Scientist: How does a binder grip a mostly helical surface where leucines and a valine lie among polar and charged side chains? That is the problem posed by the anti-sigma factor antagonist from Allonocardiopsis opalescens.

The target is: MYVGVNHGQADAGAVVHLTGEIDISNALEVSTRLVLAANHAAENTIIVDLSGLRFIDSSGVDALDTAARLIRASGGRLTLSRPRPSVRKVLWITGMDKVAPVLPDLPAPREPLEPSTSHGRG

The starting minibinder, of 93 residues, is: SSKKPLKVDEEEFKGIDPEKKKLVKEFLKKFPNSSAMEILLELVKEVKTKRAKKVFKKNIKKLIKVPGNSKEFIKVFLKAVAEVLAVIKEENQ

The two are predicted to dock like this:
Amino acid sequence: MYVGVNHGQADAGAVVHLTGEIDISNALEVSTRLVLAANHAAENTIIVDLSGLRFIDSSGVDALDTAARLIRASGGRLTLSRPRPSVRKVLWITGMDKVAPVLPDLPAPREPLEPSTSHGRG
Amino acid sequence: SSKKPLKVDEEEFKGIDPEKKKLVKEFLKKFPNSSAMEILLELVKEVKTKRAKKVFKKNIKKLIKVPGNSKEFIKVFLKAVAEVLAVIKEENQ
């Protein structure tokens, strides 16, 4: 089972860890998870950690694109982080890096916004 | 927020017909300690057909327009689950 929502209190946004592979069989679940995480996060903003993601195809990129656009329409922001070299190349080739920022590292933690258990370290 | 188990009183089912309300209550009983977000993530696993996916996406778009920590979120959430389960039931006959 992949994923949890970490309350990464460093940046006023939640960190969502994606692991394994994204393709047509789970793309809808992935996009749903991302938009719901943003909806419940401060400023409708999330950081998606891709370090555990081994594979993504066009359906997976479409899920990320859809989530990023819906989050932006709600006044928030989606940032991608720590893609492995193969995934990073797919994001570049598809132009996904022009839809959402792609960072090499997770943003550093900042002071807490709410009292909760957090695992927001990269 | 998303970690808190869903608590629903009868008033929040207003506007949902009795047959759909029964479907929702039976589905929610499977996840007594789950948040609304966790329940939606379980629901999406049951969404297999093009029609069910379309209904699910339509409802998610409505749901995210409501703040996630509001009481209105719960009402829109229940309507979303009801509509999706109704389509799934229709398709599984």

Colleague: All structures and binding outcomes here are computed rather than measured. Substitutions are always in the binder, and each mutant is built on the running best and compared with it.

Scientist: What consequence does V44Y+F56W+P67L+G68K have for binding?

Colleague: Predicted binding becomes far weaker. Binder Val44 and Phe56 originally sit against target Leu28, and the mutant cannot be placed reliably. Larger rings may crowd that patch, though the loop substitutions could also matter.

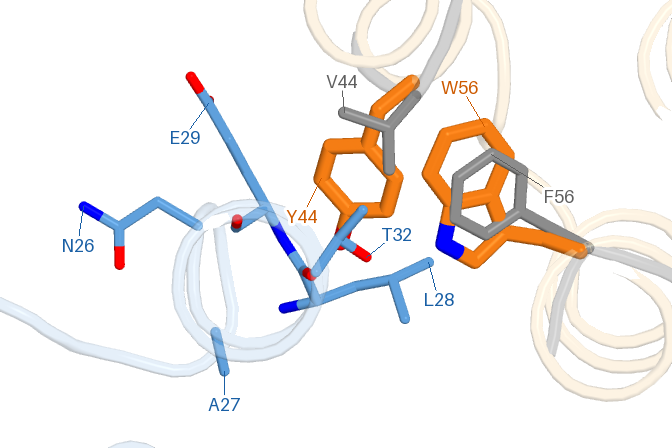
V44Y+F56W overlaid on the earlier pose near target Leu28, Glu29 and Thr32, with old side chains gray, new ones orange and target residues blue. In every panel, a dashed line is a polar contact in that particular model; the discussion ignores those that don't recur across predictions.

Scientist: True or false: K57L+G68P+V76T would cost some binding.

Colleague: True, a loss is predicted. Beforehand, binder Lys57 touches target Leu28, and the binder's Gly68 backbone hydrogen-bonds to target Asn39. With no dependable pose afterwards, the cause stays open.

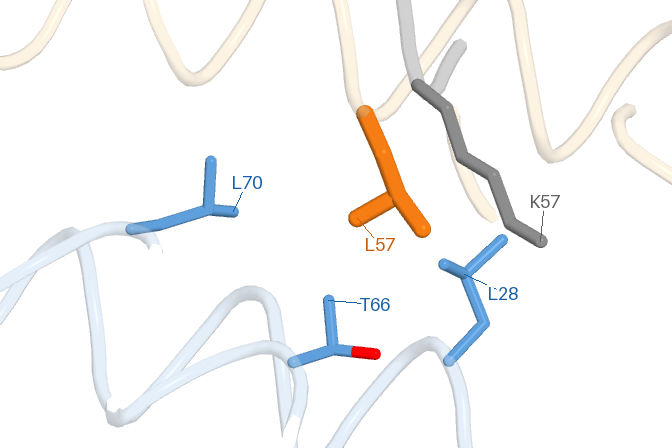
K57L beside target Leu28, Thr66 and Leu70.

Scientist: Would one anticipate M37A+F56L+F73Y to bind less well than the running best?

Colleague: Yes, much weaker binding is expected. The pose is uncertain, but shrinking binder Met37 and Phe56 plausibly removes nonpolar cover from target Leu36 and Leu28, respectively.

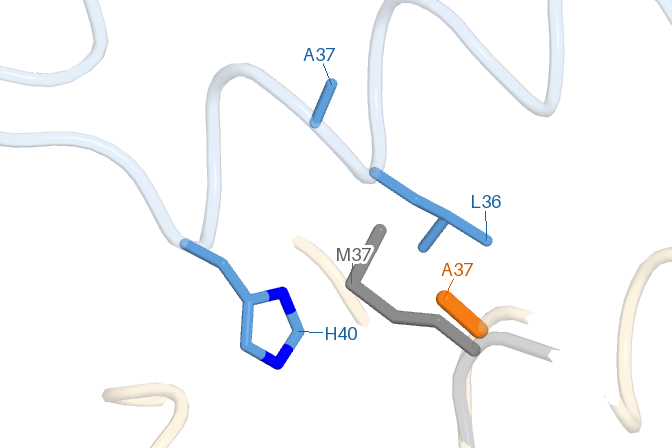
M37A overlaid on the earlier pose near target Leu36, Ala37 and His40.

Scientist: After V44A+K57L+I60L, does the binder hold on more or less avidly?

Colleague: Far less avidly, by prediction. Binder Val44 and Lys57 start out against target Leu28, while binder Ile60 grazes target Thr32 and Val35. No clear arrangement emerges to explain the drop.

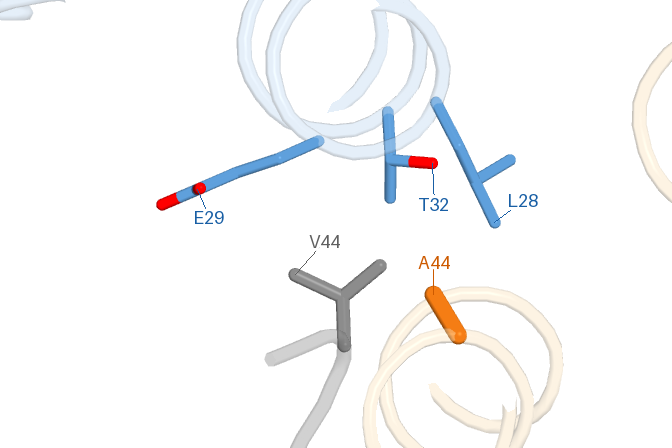
V44A beside target Leu28, Glu29 and Thr32.

Scientist: Give a verdict on K3T+V44Y+G68Q: tighter, looser or the same?

Colleague: Much looser, as modelled, and without a trustworthy pose. Both mutants carrying binder Tyr44 fare badly, suggesting crowding near target Leu28 and Glu29, but both also replace binder Gly68.

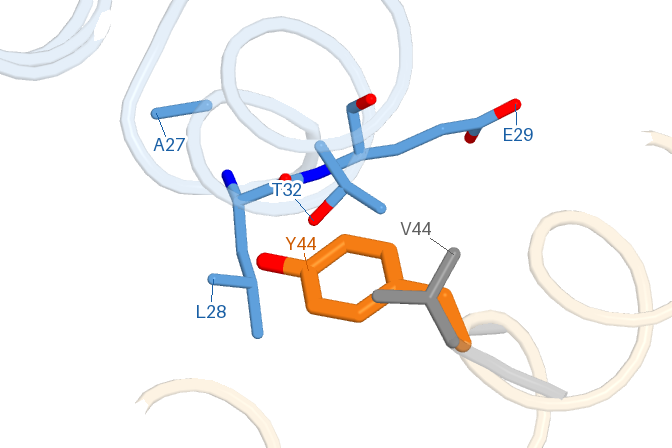
V44Y overlaid on the earlier pose near target Leu28, Glu29 and Thr32.

Scientist: What does L41H+F56Y+L63Q do to binding?

Colleague: Computed binding weakens. Binder Leu41 originally leans on target Arg33, and binder Phe56 on target Leu28 and Thr32. All three replacements add polar groups that may be costly to bury, although their placement is uncertain.

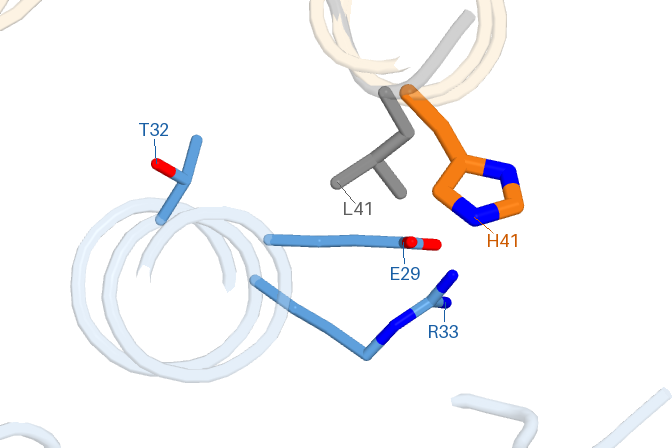
L41H overlaid on the earlier pose near target Glu29, Thr32 and Arg33.

Scientist: True or false: M37A+L41A+K57E would sacrifice binding.

Colleague: True, the predicted loss is large, and the pose is unresolved. Alanines probably cannot reach target Leu36 and Arg33 as binder Met37 and Leu41 do. The charge reversal may contribute too.

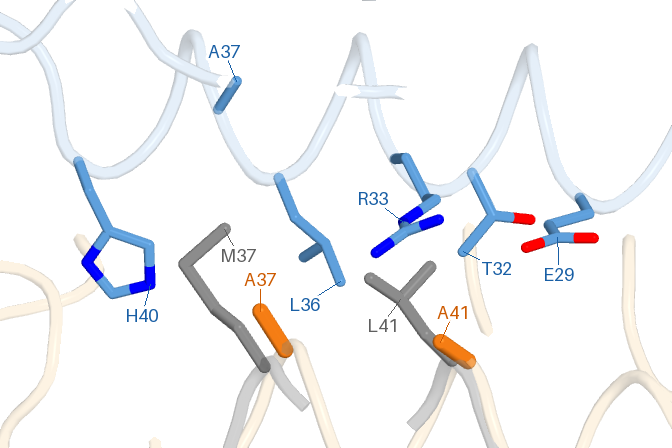
M37A+L41A beside target Thr32, Arg33, Leu36 and His40.

Scientist: Should we expect M37W+V47R+F56H to bind less well?

Colleague: Yes, far weaker binding is expected, with no convincing placement. Tryptophan may be too bulky against target Leu36, while arginine and histidine bring polarity to the neighbourhood of target Leu28.

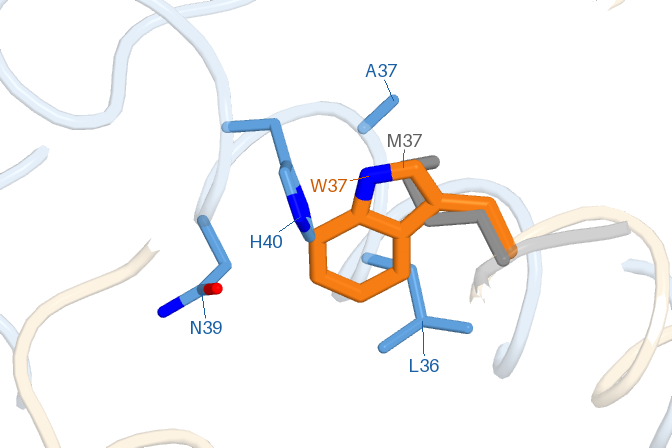
M37W overlaid on the earlier pose near target Leu36, Asn39 and His40.

Scientist: After S2N+I60L+G68P+F73Y, is binding more or less avid?

Colleague: Far more avid, the prediction says, so all four carry forward. Binder Leu60 nestles against target Thr32 and Leu36, whereas isoleucine only skimmed the surface. Leucine branches farther from the backbone, which may improve the fit. Binder Pro68 trades glycine's hydrogen bond to target Asn39 for contact with target His40, which binder Asn2 still touches and Tyr73 now only brushes. Binder Val66 loses its backbone hydrogen bond, while Leu41, Lys45 and Ile64 gain contacts. No substitution can take sole credit.

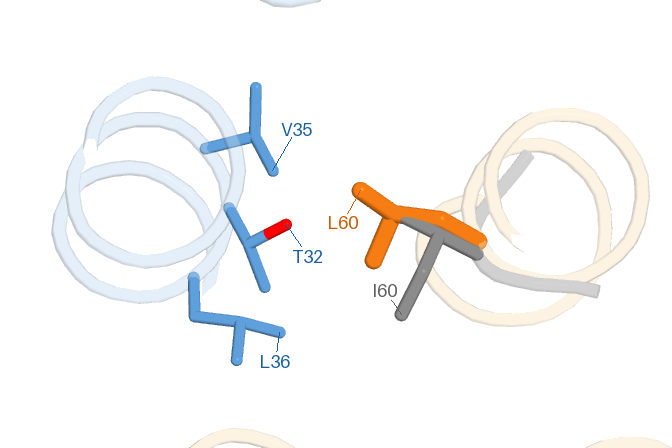
I60L beside target Thr32, Val35 and Leu36.

Scientist: Your verdict on L43V+K57L+K61A: tighter, looser or the same?

Colleague: Tighter, as computed, making this the running best. Binder Leu57 keeps lysine's contact with target Leu28 and adds target Thr66, plausibly covering them without burying a charge. Binder Ala61 largely withdraws from target Leu70, and binder Val43 stays off the interface. Binder Ile64 and Lys65 also reach target Ser74, so the benefit may be shared.

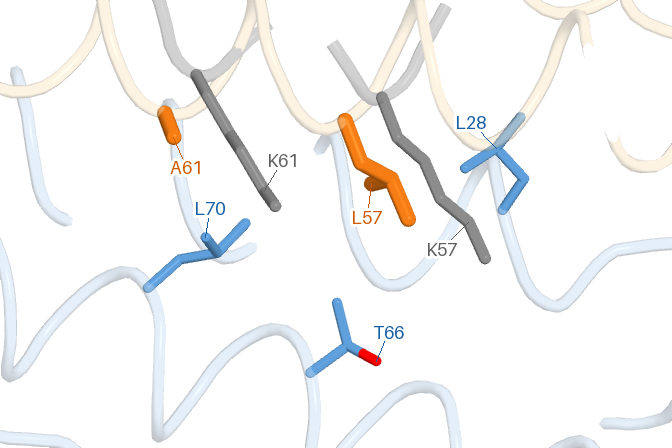
K57L+K61A beside target Leu28, Thr66 and Leu70.

Scientist: What consequence does L40W+F56N+L60M+P68T have?

Colleague: Predicted binding becomes much weaker, in a different pose. Binder Asn56 and Thr68 disengage, while Trp40 and Met60 move from target Leu36 to target Leu70 and Thr66, respectively. The new contacts apparently cannot replace the old fit.

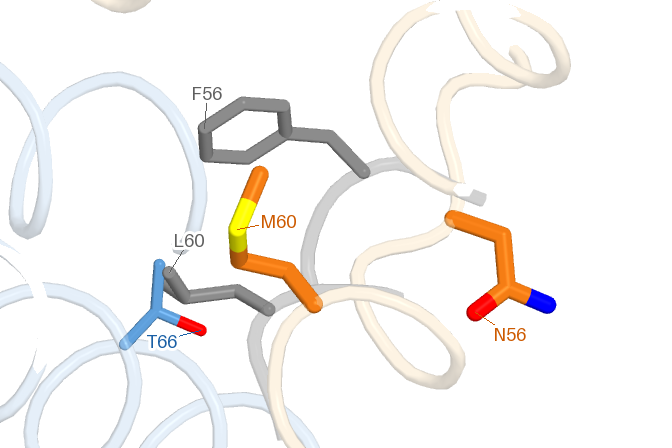
L60M+F56N with target Thr66, the old binder overlaid on the new pose.

Scientist: True or false: S34K+V44A+F56L would cost binding.

Colleague: True, a large loss is predicted. The binder shifts, and its Ala44 and Leu56 leave target Leu28 and Thr32 for the vicinity of target Leu70. Shrinking both side chains may remove an anchor.

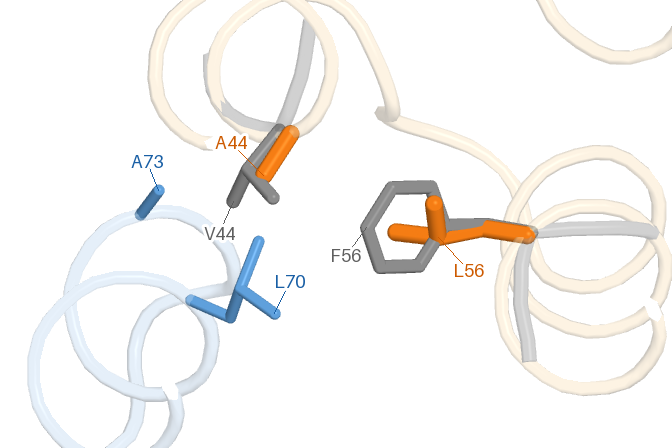
V44A+F56L with target Leu70 and Ala73, the old binder overlaid on the new pose.

Scientist: Would one anticipate weaker binding from K22E+V44A+E90K?

Colleague: No, comparable binding is expected, and the running best stays. Both charge swaps lie off the interface. Binder Ala44 retains target Leu28 but gives up Glu29 and Thr32. That tolerance points to F56L, or the combination, as the previous mutant's likelier problem.

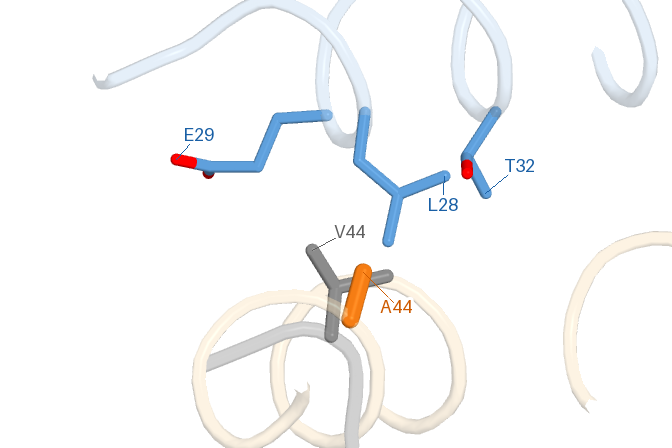
V44A beside target Leu28, Glu29 and Thr32.

Scientist: After M37I+L60I+A61K+L78A, does it bind more or less avidly?

Colleague: Much less avidly, as modelled. Binder Ile60 loses target Thr32 and Leu36 and scarcely reaches Val35. Binder Ile37 adds target His40 and binder Lys61 regains target Leu70, seemingly without compensating. L78A could also disturb the binder's own packing.

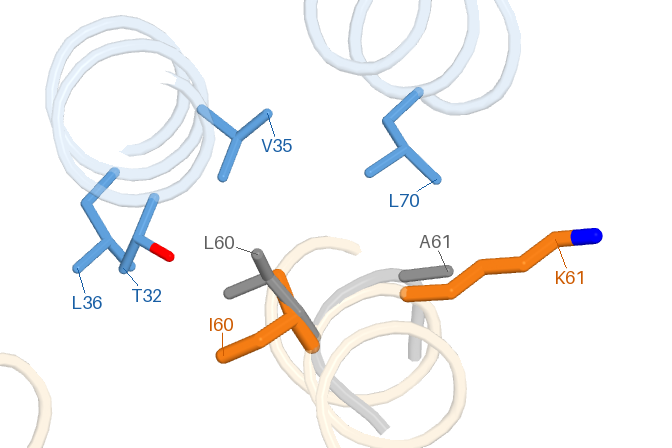
L60I+A61K beside target Thr32, Val35, Leu36 and Leu70.

Scientist: A verdict on L41F+F56S+L60Q+I64D: tighter, looser or the same?

Colleague: Far looser by prediction, with no reliable pose. Binder Phe56, Leu60 and Ile64 normally cover target Leu28, Val35, Leu36 and Leu70. Polar replacements, especially aspartate, would presumably shed water there for little return.

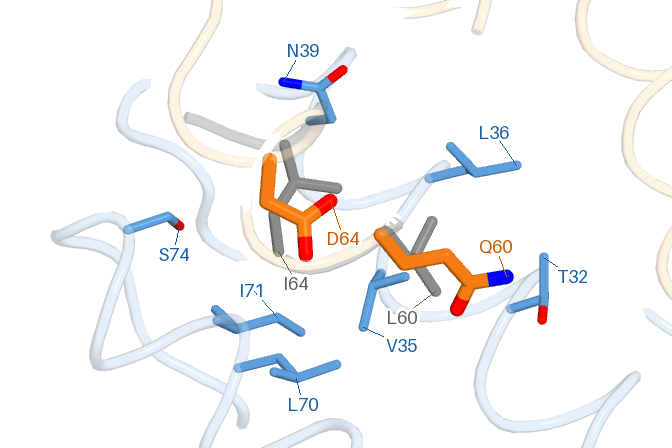
I64D+L60Q overlaid on the earlier pose near target Val35, Leu36, Asn39 and Leu70.

Scientist: What does L60Q+L63Y+K65L do to binding?

Colleague: Computed binding falls sharply. Binder Gln60 touches target Val35 and Leu70 but abandons Thr32 and Leu36. Binder Tyr63 and Leu65 keep their predecessors' contacts, so suspicion falls on the polar glutamine.

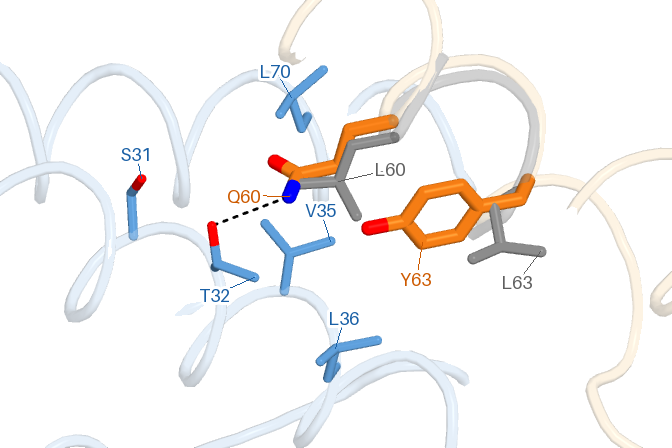
L60Q+L63Y beside target Thr32, Val35, Leu36 and Leu70.

Scientist: True or false: L40F+L41P+L60F would give up binding.

Colleague: True, the predicted loss is severe, and the placement is unclear. Proline may disrupt the binder's second helix, while two phenylalanines may crowd target Leu36 where leucines fit.

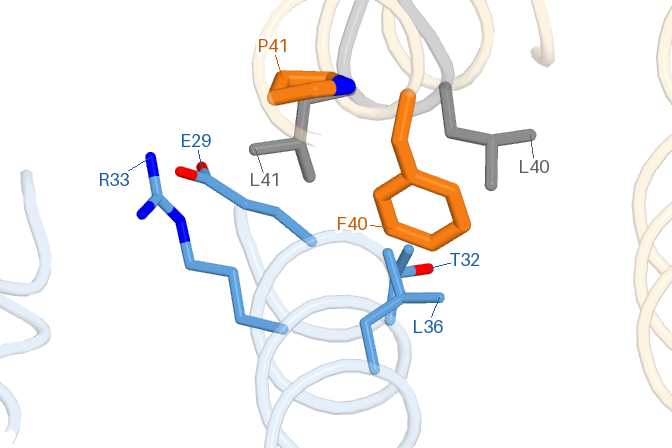
L40F+L41P overlaid on the earlier pose near target Thr32, Arg33 and Leu36.

Scientist: Would one expect M37L+L60I+F77L to bind less well?

Colleague: Yes, far weaker binding is predicted, and the pose shifts. Binder Leu37 keeps target Leu36, but binder Ile60 loses it. Branching again seems important, although F77L could act indirectly from outside the interface.

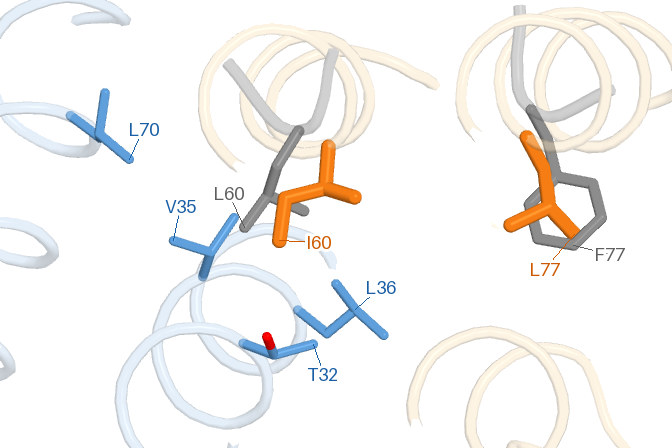
L60I+F77L with target Thr32, Val35, Leu36 and Leu70.

Scientist: Which design comes out best overall?

Colleague: The one carrying S2N+L43V+K57L+I60L+K61A+G68P+F73Y, predicted to bind far better than the start, with a confidently modelled interface.

Its sequence is: SNKKPLKVDEEEFKGIDPEKKKLVKEFLKKFPNSSAMEILLEVVKEVKTKRAKKVFLKNLAKLIKVPPNSKEYIKVFLKAVAEVLAVIKEENQ

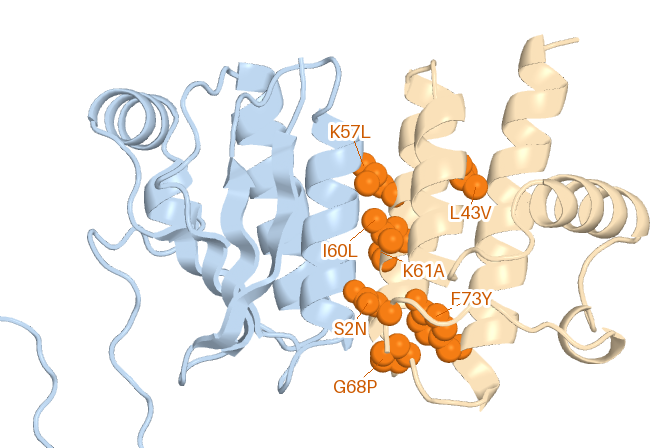
The final complex, with the target pale blue, the binder pale orange and side chains that differ from the start as orange spheres.

Scientist: So what does this target want from a binder?

Colleague: The predictions favor a closely fitted nonpolar face on the binder's second and third helices. At its centre, binder Leu60 meets target Thr32, Val35 and Leu36, flanked by the aliphatic binder residues Met37, Leu40 and Leu41. Target Leu28 takes the binder's aromatic Phe56, its Leu57 and a small side chain at position 44.

Binder Ile64 bridges target Val35 and Leu70, and binder Pro68 rests on target Asn39 and His40. In the final model, the backbones of binder Ile64 and, once again, Val66 hydrogen-bond to target Asn39, while binder Lys53 forms a salt bridge with target Asp62.

The predictions argue against replacing binder Phe56 or Leu60, even conservatively, adding large rings at binder positions 37, 40 or 44, or putting polar groups in the middle of that face. Since every mutant combines substitutions, each single-position preference remains an inference.